Side-chain swaps in a nanobody against a carrier domain

The target is a carrier domain-containing protein from Micromonosporaceae: MNTVDATRANAESSLEQLVREIGRIPATDTTFGPHSELFDSGYIDSLGIVALTTYIEQQFGVAFTEEQLFDPRFVTVAGIAQIVATGAPSGPHRNRRE

The starting nanobody, numbered sequentially along its chain, is: EVQLVESGGGLVQAGGSLRLSCAASGSISNVLVMGWYRQAPGKQRVVVASITSRGTTYYSNSVKGRFTISRDNAKNTVYLQMNSLKPEDTAVYYCWLLLWSLESYWGQGTQVTVSS

Predicted complex (target, then binder):
């Protein structure tokens, strides 16, 4: 398994946890997963978008451009994780990694 | 293990002002976003305003220009200044925060009632 695959899997896990927390999706909800649509379903509101983009920038070092916010992959946890893994610079941004 | 204590709610006439405060106890050095939701009787809890760790603010369309969110990082406190209050603003207001650990916390809620 290469570094890109590990980054994608880690991002997917972290982003799913974030989305479940913001959207108040219980751990027992089996209808939600990494391929669930986030916005038309009502899981993520406008605050959720702010939280997602802020988290991604700080944790993975990926600043979202207007183009990336309109990327069709910016619809599911798996799609966002793919954007993060393919666009991430070297070294993540985390407060506890100072 | 962060506890949120809300204050500043109450009864006010339309056109009046209130300032809500939400003080966090315990460590919040790792805050990603803080904000306010409200829940009117018989309705779903909705976003009012939020502020990120970088100081970027968001407001729902119904409160833009009337409400101002701010934070005092030294006191781990978020504020909601509510001006030009309308009966439609009547709700229980909840403070909410999300840590970088991806844990969130809710306040107990404070009632705001705006009479016509």
């Amino acid at each position: 398994m290469n570094t890109v695959d590990a980054t994608r899997a880690n991002a997917e896990s972290s982003l799913e946890q974030l989305v479940r927390e913001i959207g108040r999706i219980p751990a027992t909800d089996t209808t939600f997963g990494p391929h669930s649509e986030l916005f038309d379903s009502g899981y993520i509101d406008s605050l959720g978008i702010v939280a997602l983009t802020t988290y991604i920038e700080q944790q993975f070092g990926v600043a979202f451009t207007e183009e990336q916010l309109f990327d069709p992959r910016f619809v599911t946890v798996a799609g966002i994780a793919q954007i993060v893994a393919t666009g991430a610079p070297s070294g993540p941004h985390r407060n506890r990694r100072e | 293990e962060v506890q949120l204590v809300e204050s500043g709610g109450g009864l006010v006439q339309a056109g009046g002002s209130l300032r809500l405060s939400c003080a966090a106890s315990g460590s919040i050095s790792n805050v990603l976003v803080m904000g306010w939701y409200r829940q009117a009787p018989g309705k779903q809890r909705v976003v009012v305003a939020s502020i990120t760790s970088r100081g970027t603010t968001y407001y729902s369309n119904s409160v833009k220009g009337r409400f101002t969110i701010s934070r005092d990082n030294a006191k781990n406190t978020v504020y909601l200044q509510m001006n030009s209050l309308k009966p439609e603003d009547t709700a229980v207001y909840y403070c909410w925060l999300l840590l970088w650990s991806l844990e969130s916390y809710w306040g107990q809620g404070t009632q705001v009632t705006v009479s016509s």

Every structure and every effect on binding described here is a computational prediction, not a measurement.

Does Tyr58Phe reduce binding to the target? In the starting design, our first baseline, the nanobody's CDR2 residue Tyr58 rests against the target's Ser46 and hydrogen-bonds to it. Yes, predicted binding falls sharply. The variant finds no reliable docking position. Phenylalanine keeps the ring but lacks the hydroxyl, so this baseline may depend on that hydrogen bond.

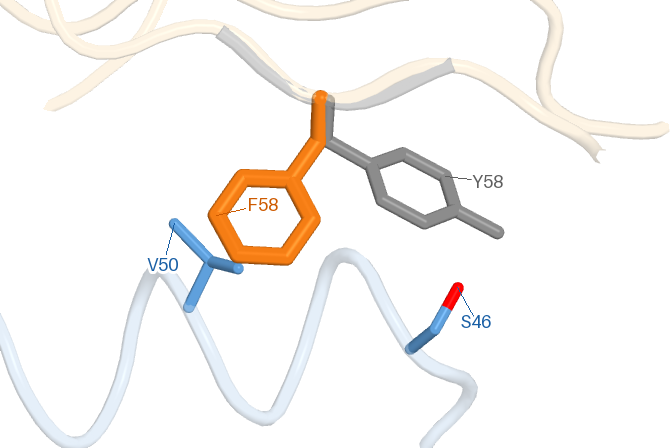
Tyr58Phe overlaid on the baseline pose near target Ser46 and Val50, with the old side chain gray, the new one orange and target residues blue. These views use one predicted model apiece and draw its polar contacts as dashes; some don't hold up in repeat predictions, and the text doesn't count them.

Glu103Met + Ser104Gly, both in CDR3: good idea or bad idea? Glu103 only grazes the target's Glu21, while Ser104 sits against it and makes hydrogen bonds, one through the backbone. Bad idea; predicted binding drops steeply. No convincing complex forms. Glycine removes a hydroxyl and loosens the backbone, a plausible cause, but we cannot separate the two swaps.

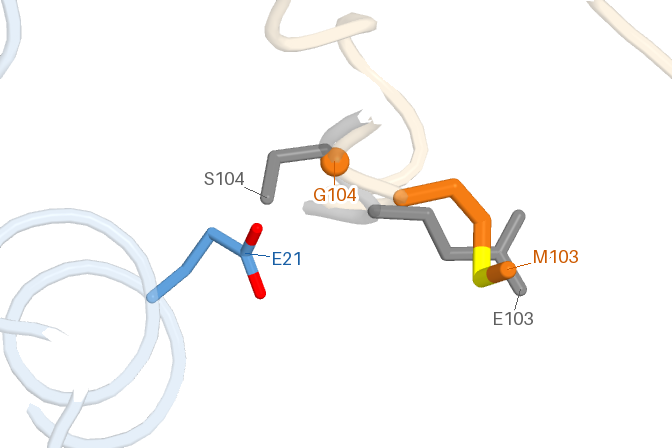
Glu103Met + Ser104Gly beside target Glu21.

Is Ser53Lys an upgrade over the baseline? This CDR2 serine just brushes the target's Thr54 and Gln58. No, it is a large predicted downgrade. The binding position becomes uncertain. Such light contacts explain little, though a long, charged lysine may not fit where serine does.

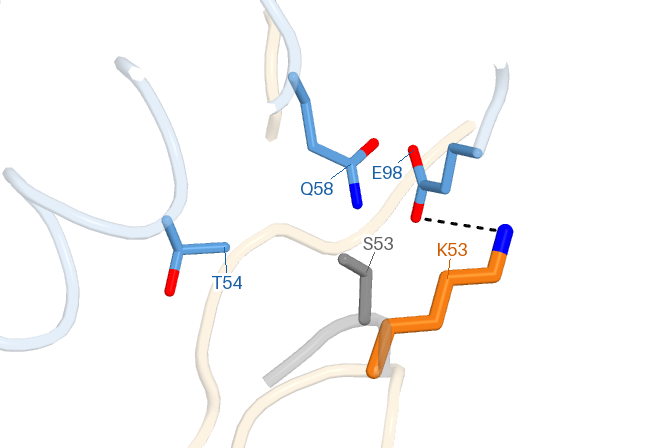
Ser53Lys with target Thr54, Gln58 and Glu98.

Is binding diminished in the Leu32Phe variant? Leu32, in CDR1, lies against Thr54 and Tyr55 on a target helix. Yes, it is predicted to be greatly diminished. The nanobody has no settled placement. Both side chains are hydrophobic, so the likely trouble is the size of the rigid ring.

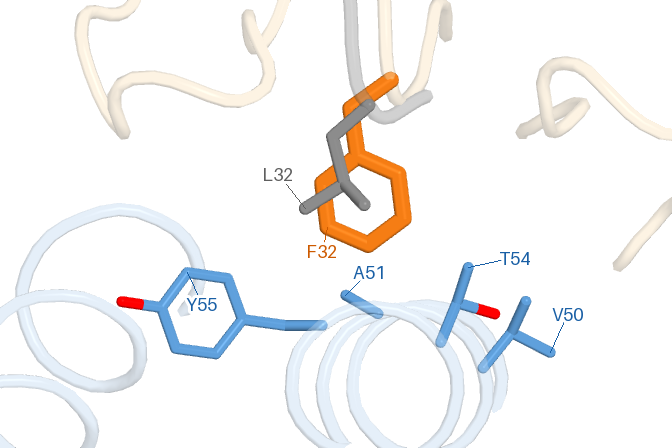
Leu32Phe with target Val50, Ala51, Thr54 and Tyr55.

How would you classify Asn30Ser + Trp100Gln: enhancing, neutral or detrimental? Asn30 in CDR1 has no lasting target contact, whereas Trp100 in CDR3 covers the target's Thr54, Tyr55, Gln58 and Gln59. Strongly enhancing, by prediction, and the pair enters the baseline. Ser30 also makes no steady contact, and Gln100 only skims Tyr55, Gln58 and Gln59. A flexible amide may suit this fairly polar patch better than a bulky ring, but the contacts do not explain the gain, and neither swap is tested alone.

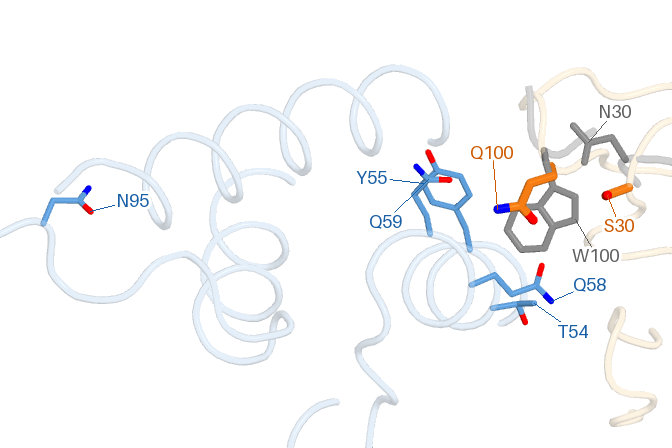
Asn30Ser + Trp100Gln with target Thr54, Tyr55, Gln58, Gln59 and Asn95.

Does Val33Gly reduce binding? Val33 in CDR1 nestles against the target's Ala51. Yes, the predicted reduction is large. No dependable pose emerges. Alanine offers only a methyl group, so the nanobody probably has to fill the space over it, and glycine has no side chain to offer.

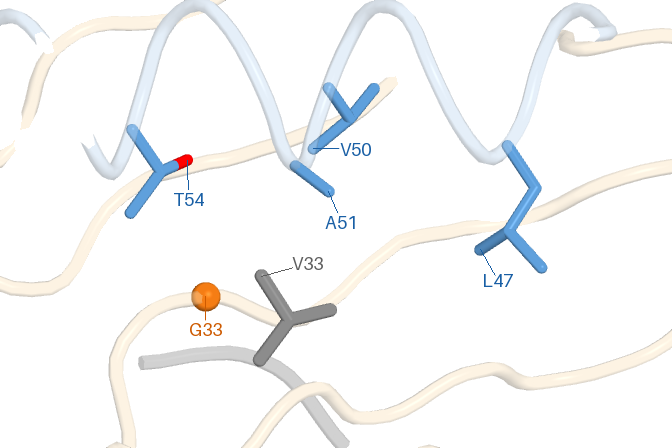
Val33Gly with target Leu47, Val50, Ala51 and Thr54.

What about Arg54His, good idea or bad? Arg54 in CDR2 forms a salt bridge with the target's Glu57. Bad idea; modelled binding drops. His54 hydrogen-bonds to the target's Gln58 instead. Shorter and mostly uncharged, histidine apparently cannot make up for the lost charge pair.

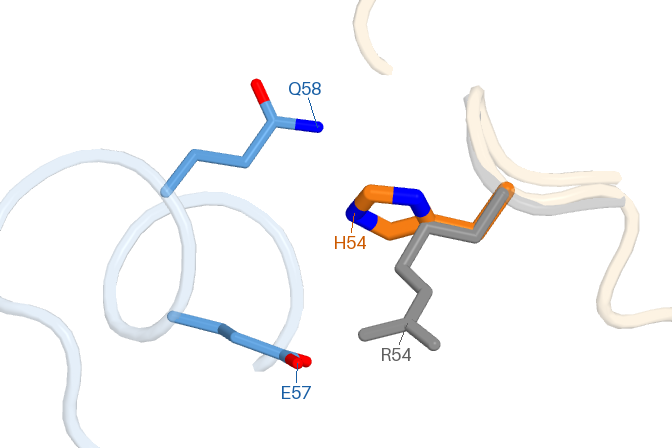
Arg54His with target Glu57 and Gln58.

Is Leu98Val an upgrade? In the baseline, CDR3's Leu98 presses against the target's Leu18 and Ile22. No, it is predicted to be a severe downgrade. The variant cannot be docked with confidence. Valine is hydrophobic too, but one carbon shorter, and may fail to reach this greasy pair.

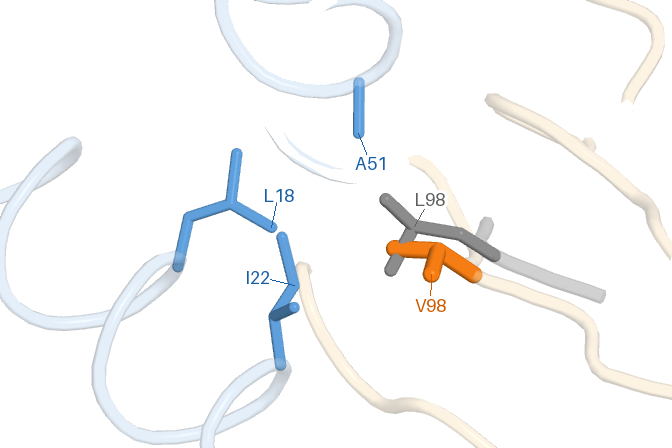
Leu98Val with target Leu18, Ile22 and Ala51.

Is binding diminished by Trp96Glu? This CDR3 tryptophan lies across the target's Ile22 and Leu47. Yes, computed binding is much diminished. No trustworthy arrangement remains. The swap removes a broad ring and puts a charge against hydrocarbon side chains, where shedding water is likely to be costly.

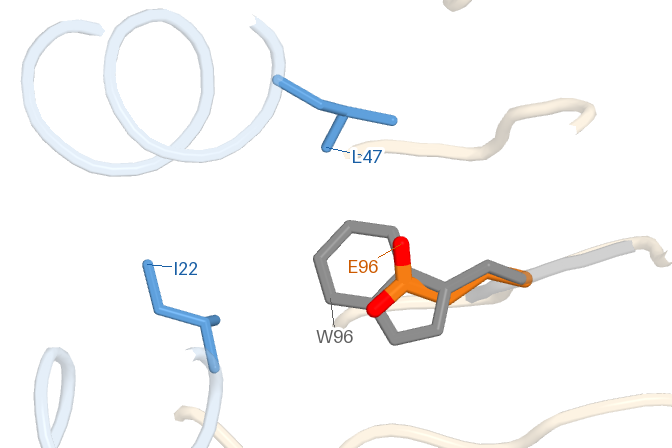
Trp96Glu overlaid on the baseline pose near target Ile22 and Leu47.

Would you call Leu102Pro enhancing, neutral or detrimental? Leu102 in CDR3 touches the target's Gln17, Leu18 and Tyr55. Enhancing, the prediction says, and it joins the baseline. Pro102 keeps Gln17 and Leu18 but releases Tyr55, while the nanobody's Leu32 gains contact with the target's Gln58. Proline restricts the backbone and may hold the loop in a favorable shape.

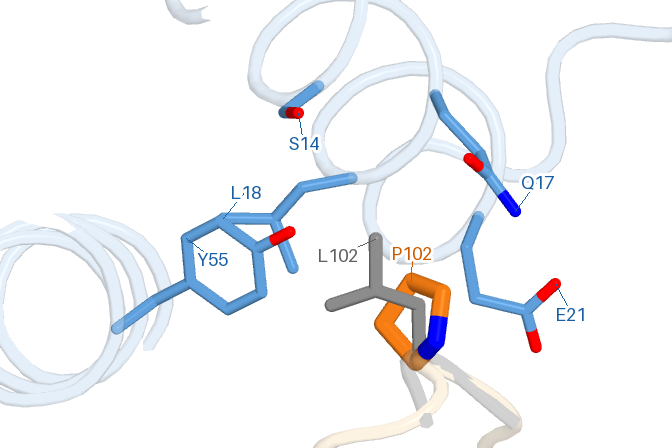
Leu102Pro with target Ser14, Gln17, Leu18, Glu21 and Tyr55.

Does Tyr58Phe reduce binding on this baseline? The nanobody's Tyr58 now leans on the target's Val50, without a hydrogen bond to Ser46. No, predicted binding holds, and the baseline keeps tyrosine. Phe58 contacts both Ser46 and Val50. The swap that cost so much earlier now seems harmless, probably because the hydroxyl no longer has a partner. A residue's value depends on the design around it.

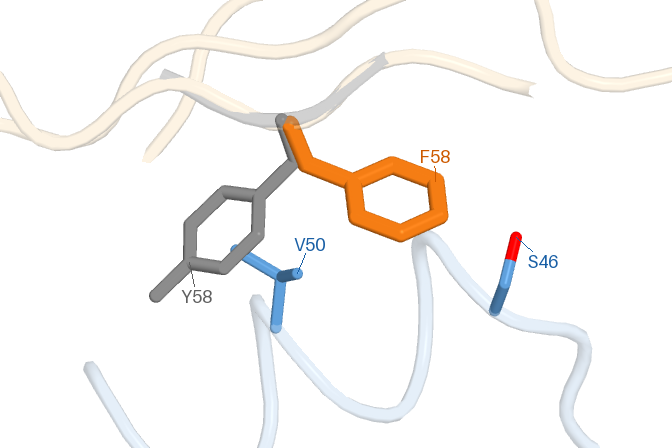
Tyr58Phe with target Ser46 and Val50.

Leu32Val: good idea or bad idea? The nanobody's Leu32 currently meets the target's Thr54, Tyr55 and Gln58. Good idea; predicted affinity rises, and the baseline takes the valine. Val32 keeps Thr54 and Tyr55 and trades Gln58 for Ala51. Elsewhere, the nanobody's Val31 gains a backbone hydrogen bond to the target's Gln58, Val33 reaches the target's Leu47, and Gln100 hydrogen-bonds to the backbone of Tyr55. A smaller side chain seems to let the loops settle closer to the helix, which fits the result with phenylalanine.

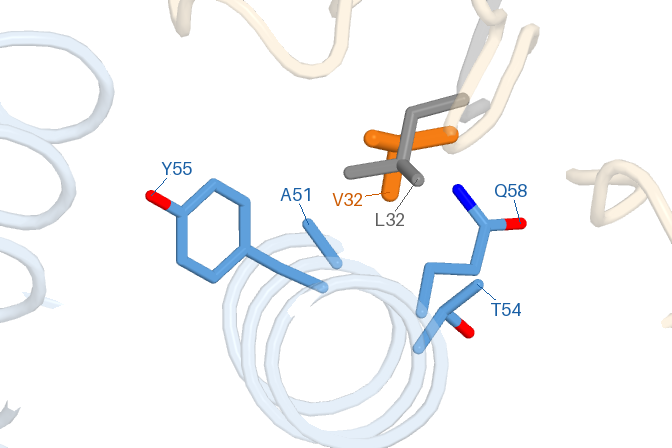
Leu32Val with target Ala51, Thr54, Tyr55 and Gln58.

Is the reversal Pro102Leu an upgrade now? Pro102 sits on the target's Gln17 and Leu18. No, it is a major predicted downgrade. Leucine regains Tyr55, but the nanobody loses Val31's hydrogen bond to Gln58, Val32's contact with Ala51, and Gln100's bond to the Tyr55 backbone. The close fit that comes with Val32 thus appears to need the proline, and an extra local contact does not compensate.

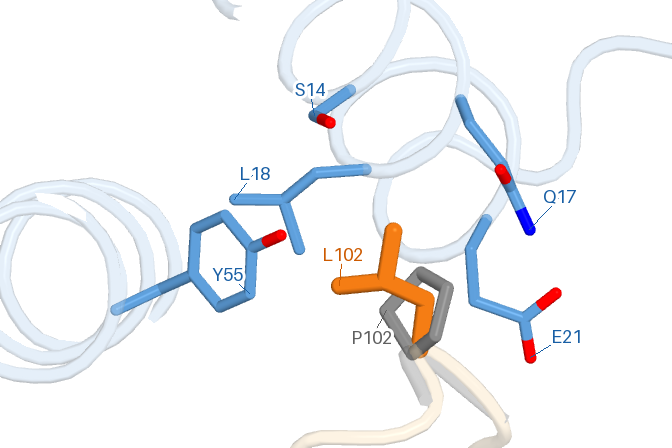
Pro102Leu with target Ser14, Gln17, Leu18, Glu21 and Tyr55.

Is binding diminished in the Tyr58Asn variant? The nanobody's Tyr58 still rests on the target's Val50. No, predicted binding is essentially undiminished, and tyrosine stays. Asn58 touches Val50 as well, suggesting that at this stage even the ring is dispensable.

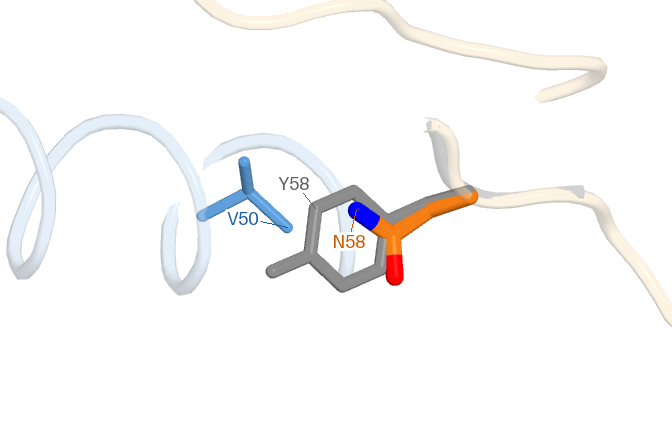
Tyr58Asn beside target Val50.

Is Ser104His enhancing, neutral or detrimental? The nanobody's Ser104 still grips the target's Glu21 with hydrogen bonds, including one from its backbone. Highly detrimental, as modelled. The complex loses any well-defined pose. Histidine can donate hydrogen bonds, but its ring probably cannot reproduce serine's close geometry. With the earlier variant containing glycine, this points to a need for a small hydroxyl side chain.

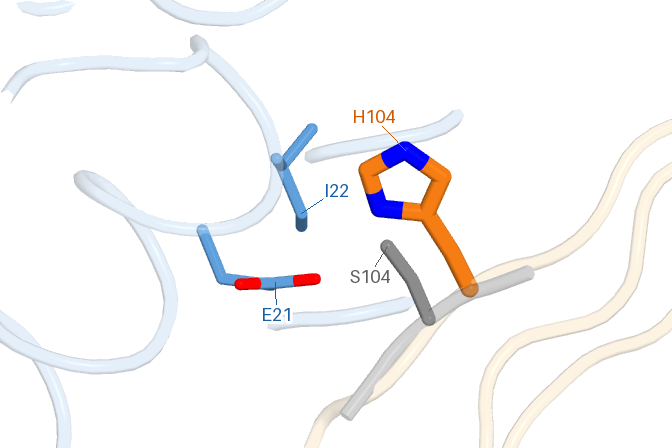
Ser104His with target Glu21 and Ile22.

Does Leu98Asn reduce binding? The nanobody's Leu98 remains against the target's Leu18 and Ile22. Yes, predicted binding falls a long way. No credible docking is found. Asparagine has roughly leucine's shape but is polar, while valine is greasy but short, so this position seems to need both reach and hydrophobicity.

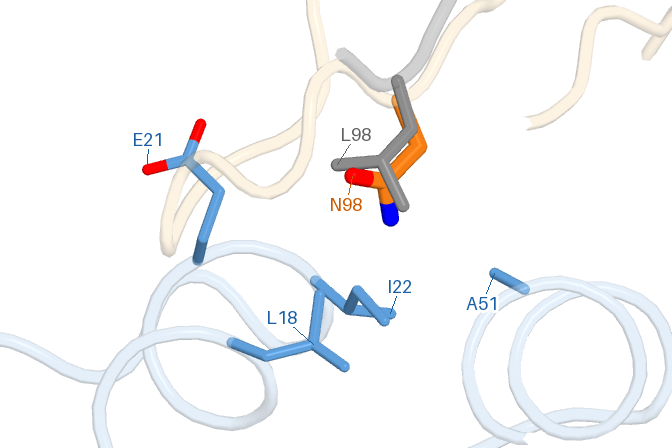
Leu98Asn overlaid on the baseline pose near target Leu18, Glu21, Ile22 and Ala51.

And Val32Ala, good idea or bad? The nanobody's Val32 fits against the target's Ala51, Thr54 and Tyr55. Bad idea; expected binding drops heavily. The nanobody's placement is left unresolved. Alanine probably leaves a gap, so the size window looks narrow: phenylalanine too large, leucine workable, valine better and alanine too small.

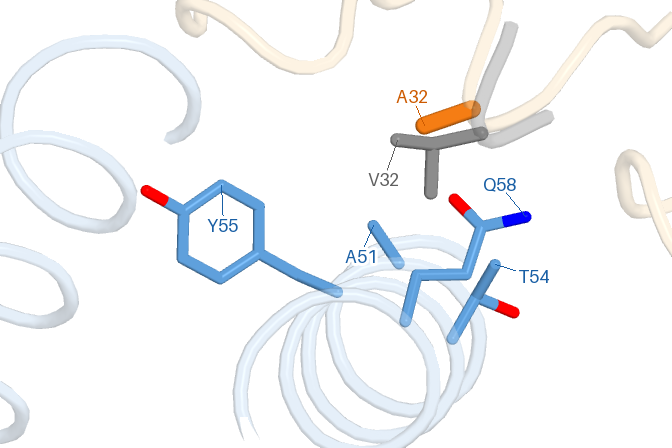
Val32Ala with target Ala51, Thr54, Tyr55 and Gln58.

The best design overall carries Asn30Ser + Leu32Val + Trp100Gln + Leu102Pro. It is predicted to bind far better than the start, with a confidently modelled interface. Its sequence is: EVQLVESGGGLVQAGGSLRLSCAASGSISSVVVMGWYRQAPGKQRVVVASITSRGTTYYSNSVKGRFTISRDNAKNTVYLQMNSLKPEDTAVYYCWLLLQSPESYWGQGTQVTVSS

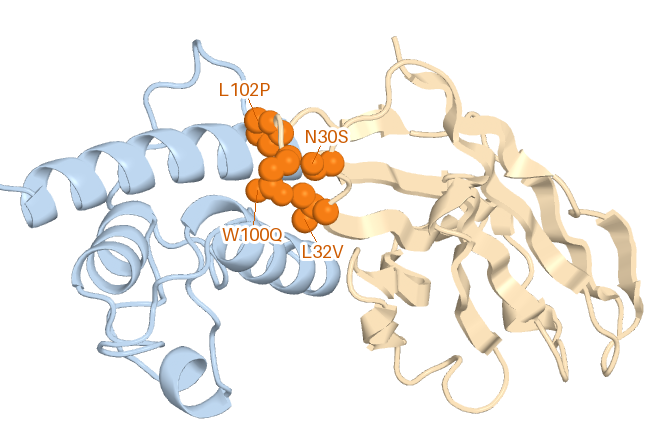
The whole final complex, with the target pale blue, the nanobody pale orange and side chains that differ from the start as orange spheres.

So what does this target want from a binder? The predictions favor well-fitted hydrophobic side chains over its helices: Trp96 on the target's Ile22, Leu47 and Ala51, Leu98 on Leu18 and Ile22, Val33 on Leu47 and Ala51, and Val32 on Ala51, Thr54 and Tyr55. Around these they favor polar partners: Ser104 for the target's Glu21, positively charged Arg54 for Glu57, and small Ser53 for a hydrogen bond to Gln58. Gln100, which arrives together with Ser30, ends up hydrogen-bonding to the target's Tyr55 backbone, Gln58 and Gln59. Proline at nanobody position 102 appears to support this fit, while position 58 becomes tolerant once its bond to the target's Ser46 is gone.

The predictions argue against charged or polar groups at nanobody positions 96 and 98, against shortening Val32, Val33 or Leu98, against giving up the salt bridge or the proline, and against bulky replacements at 32, 53 and 104.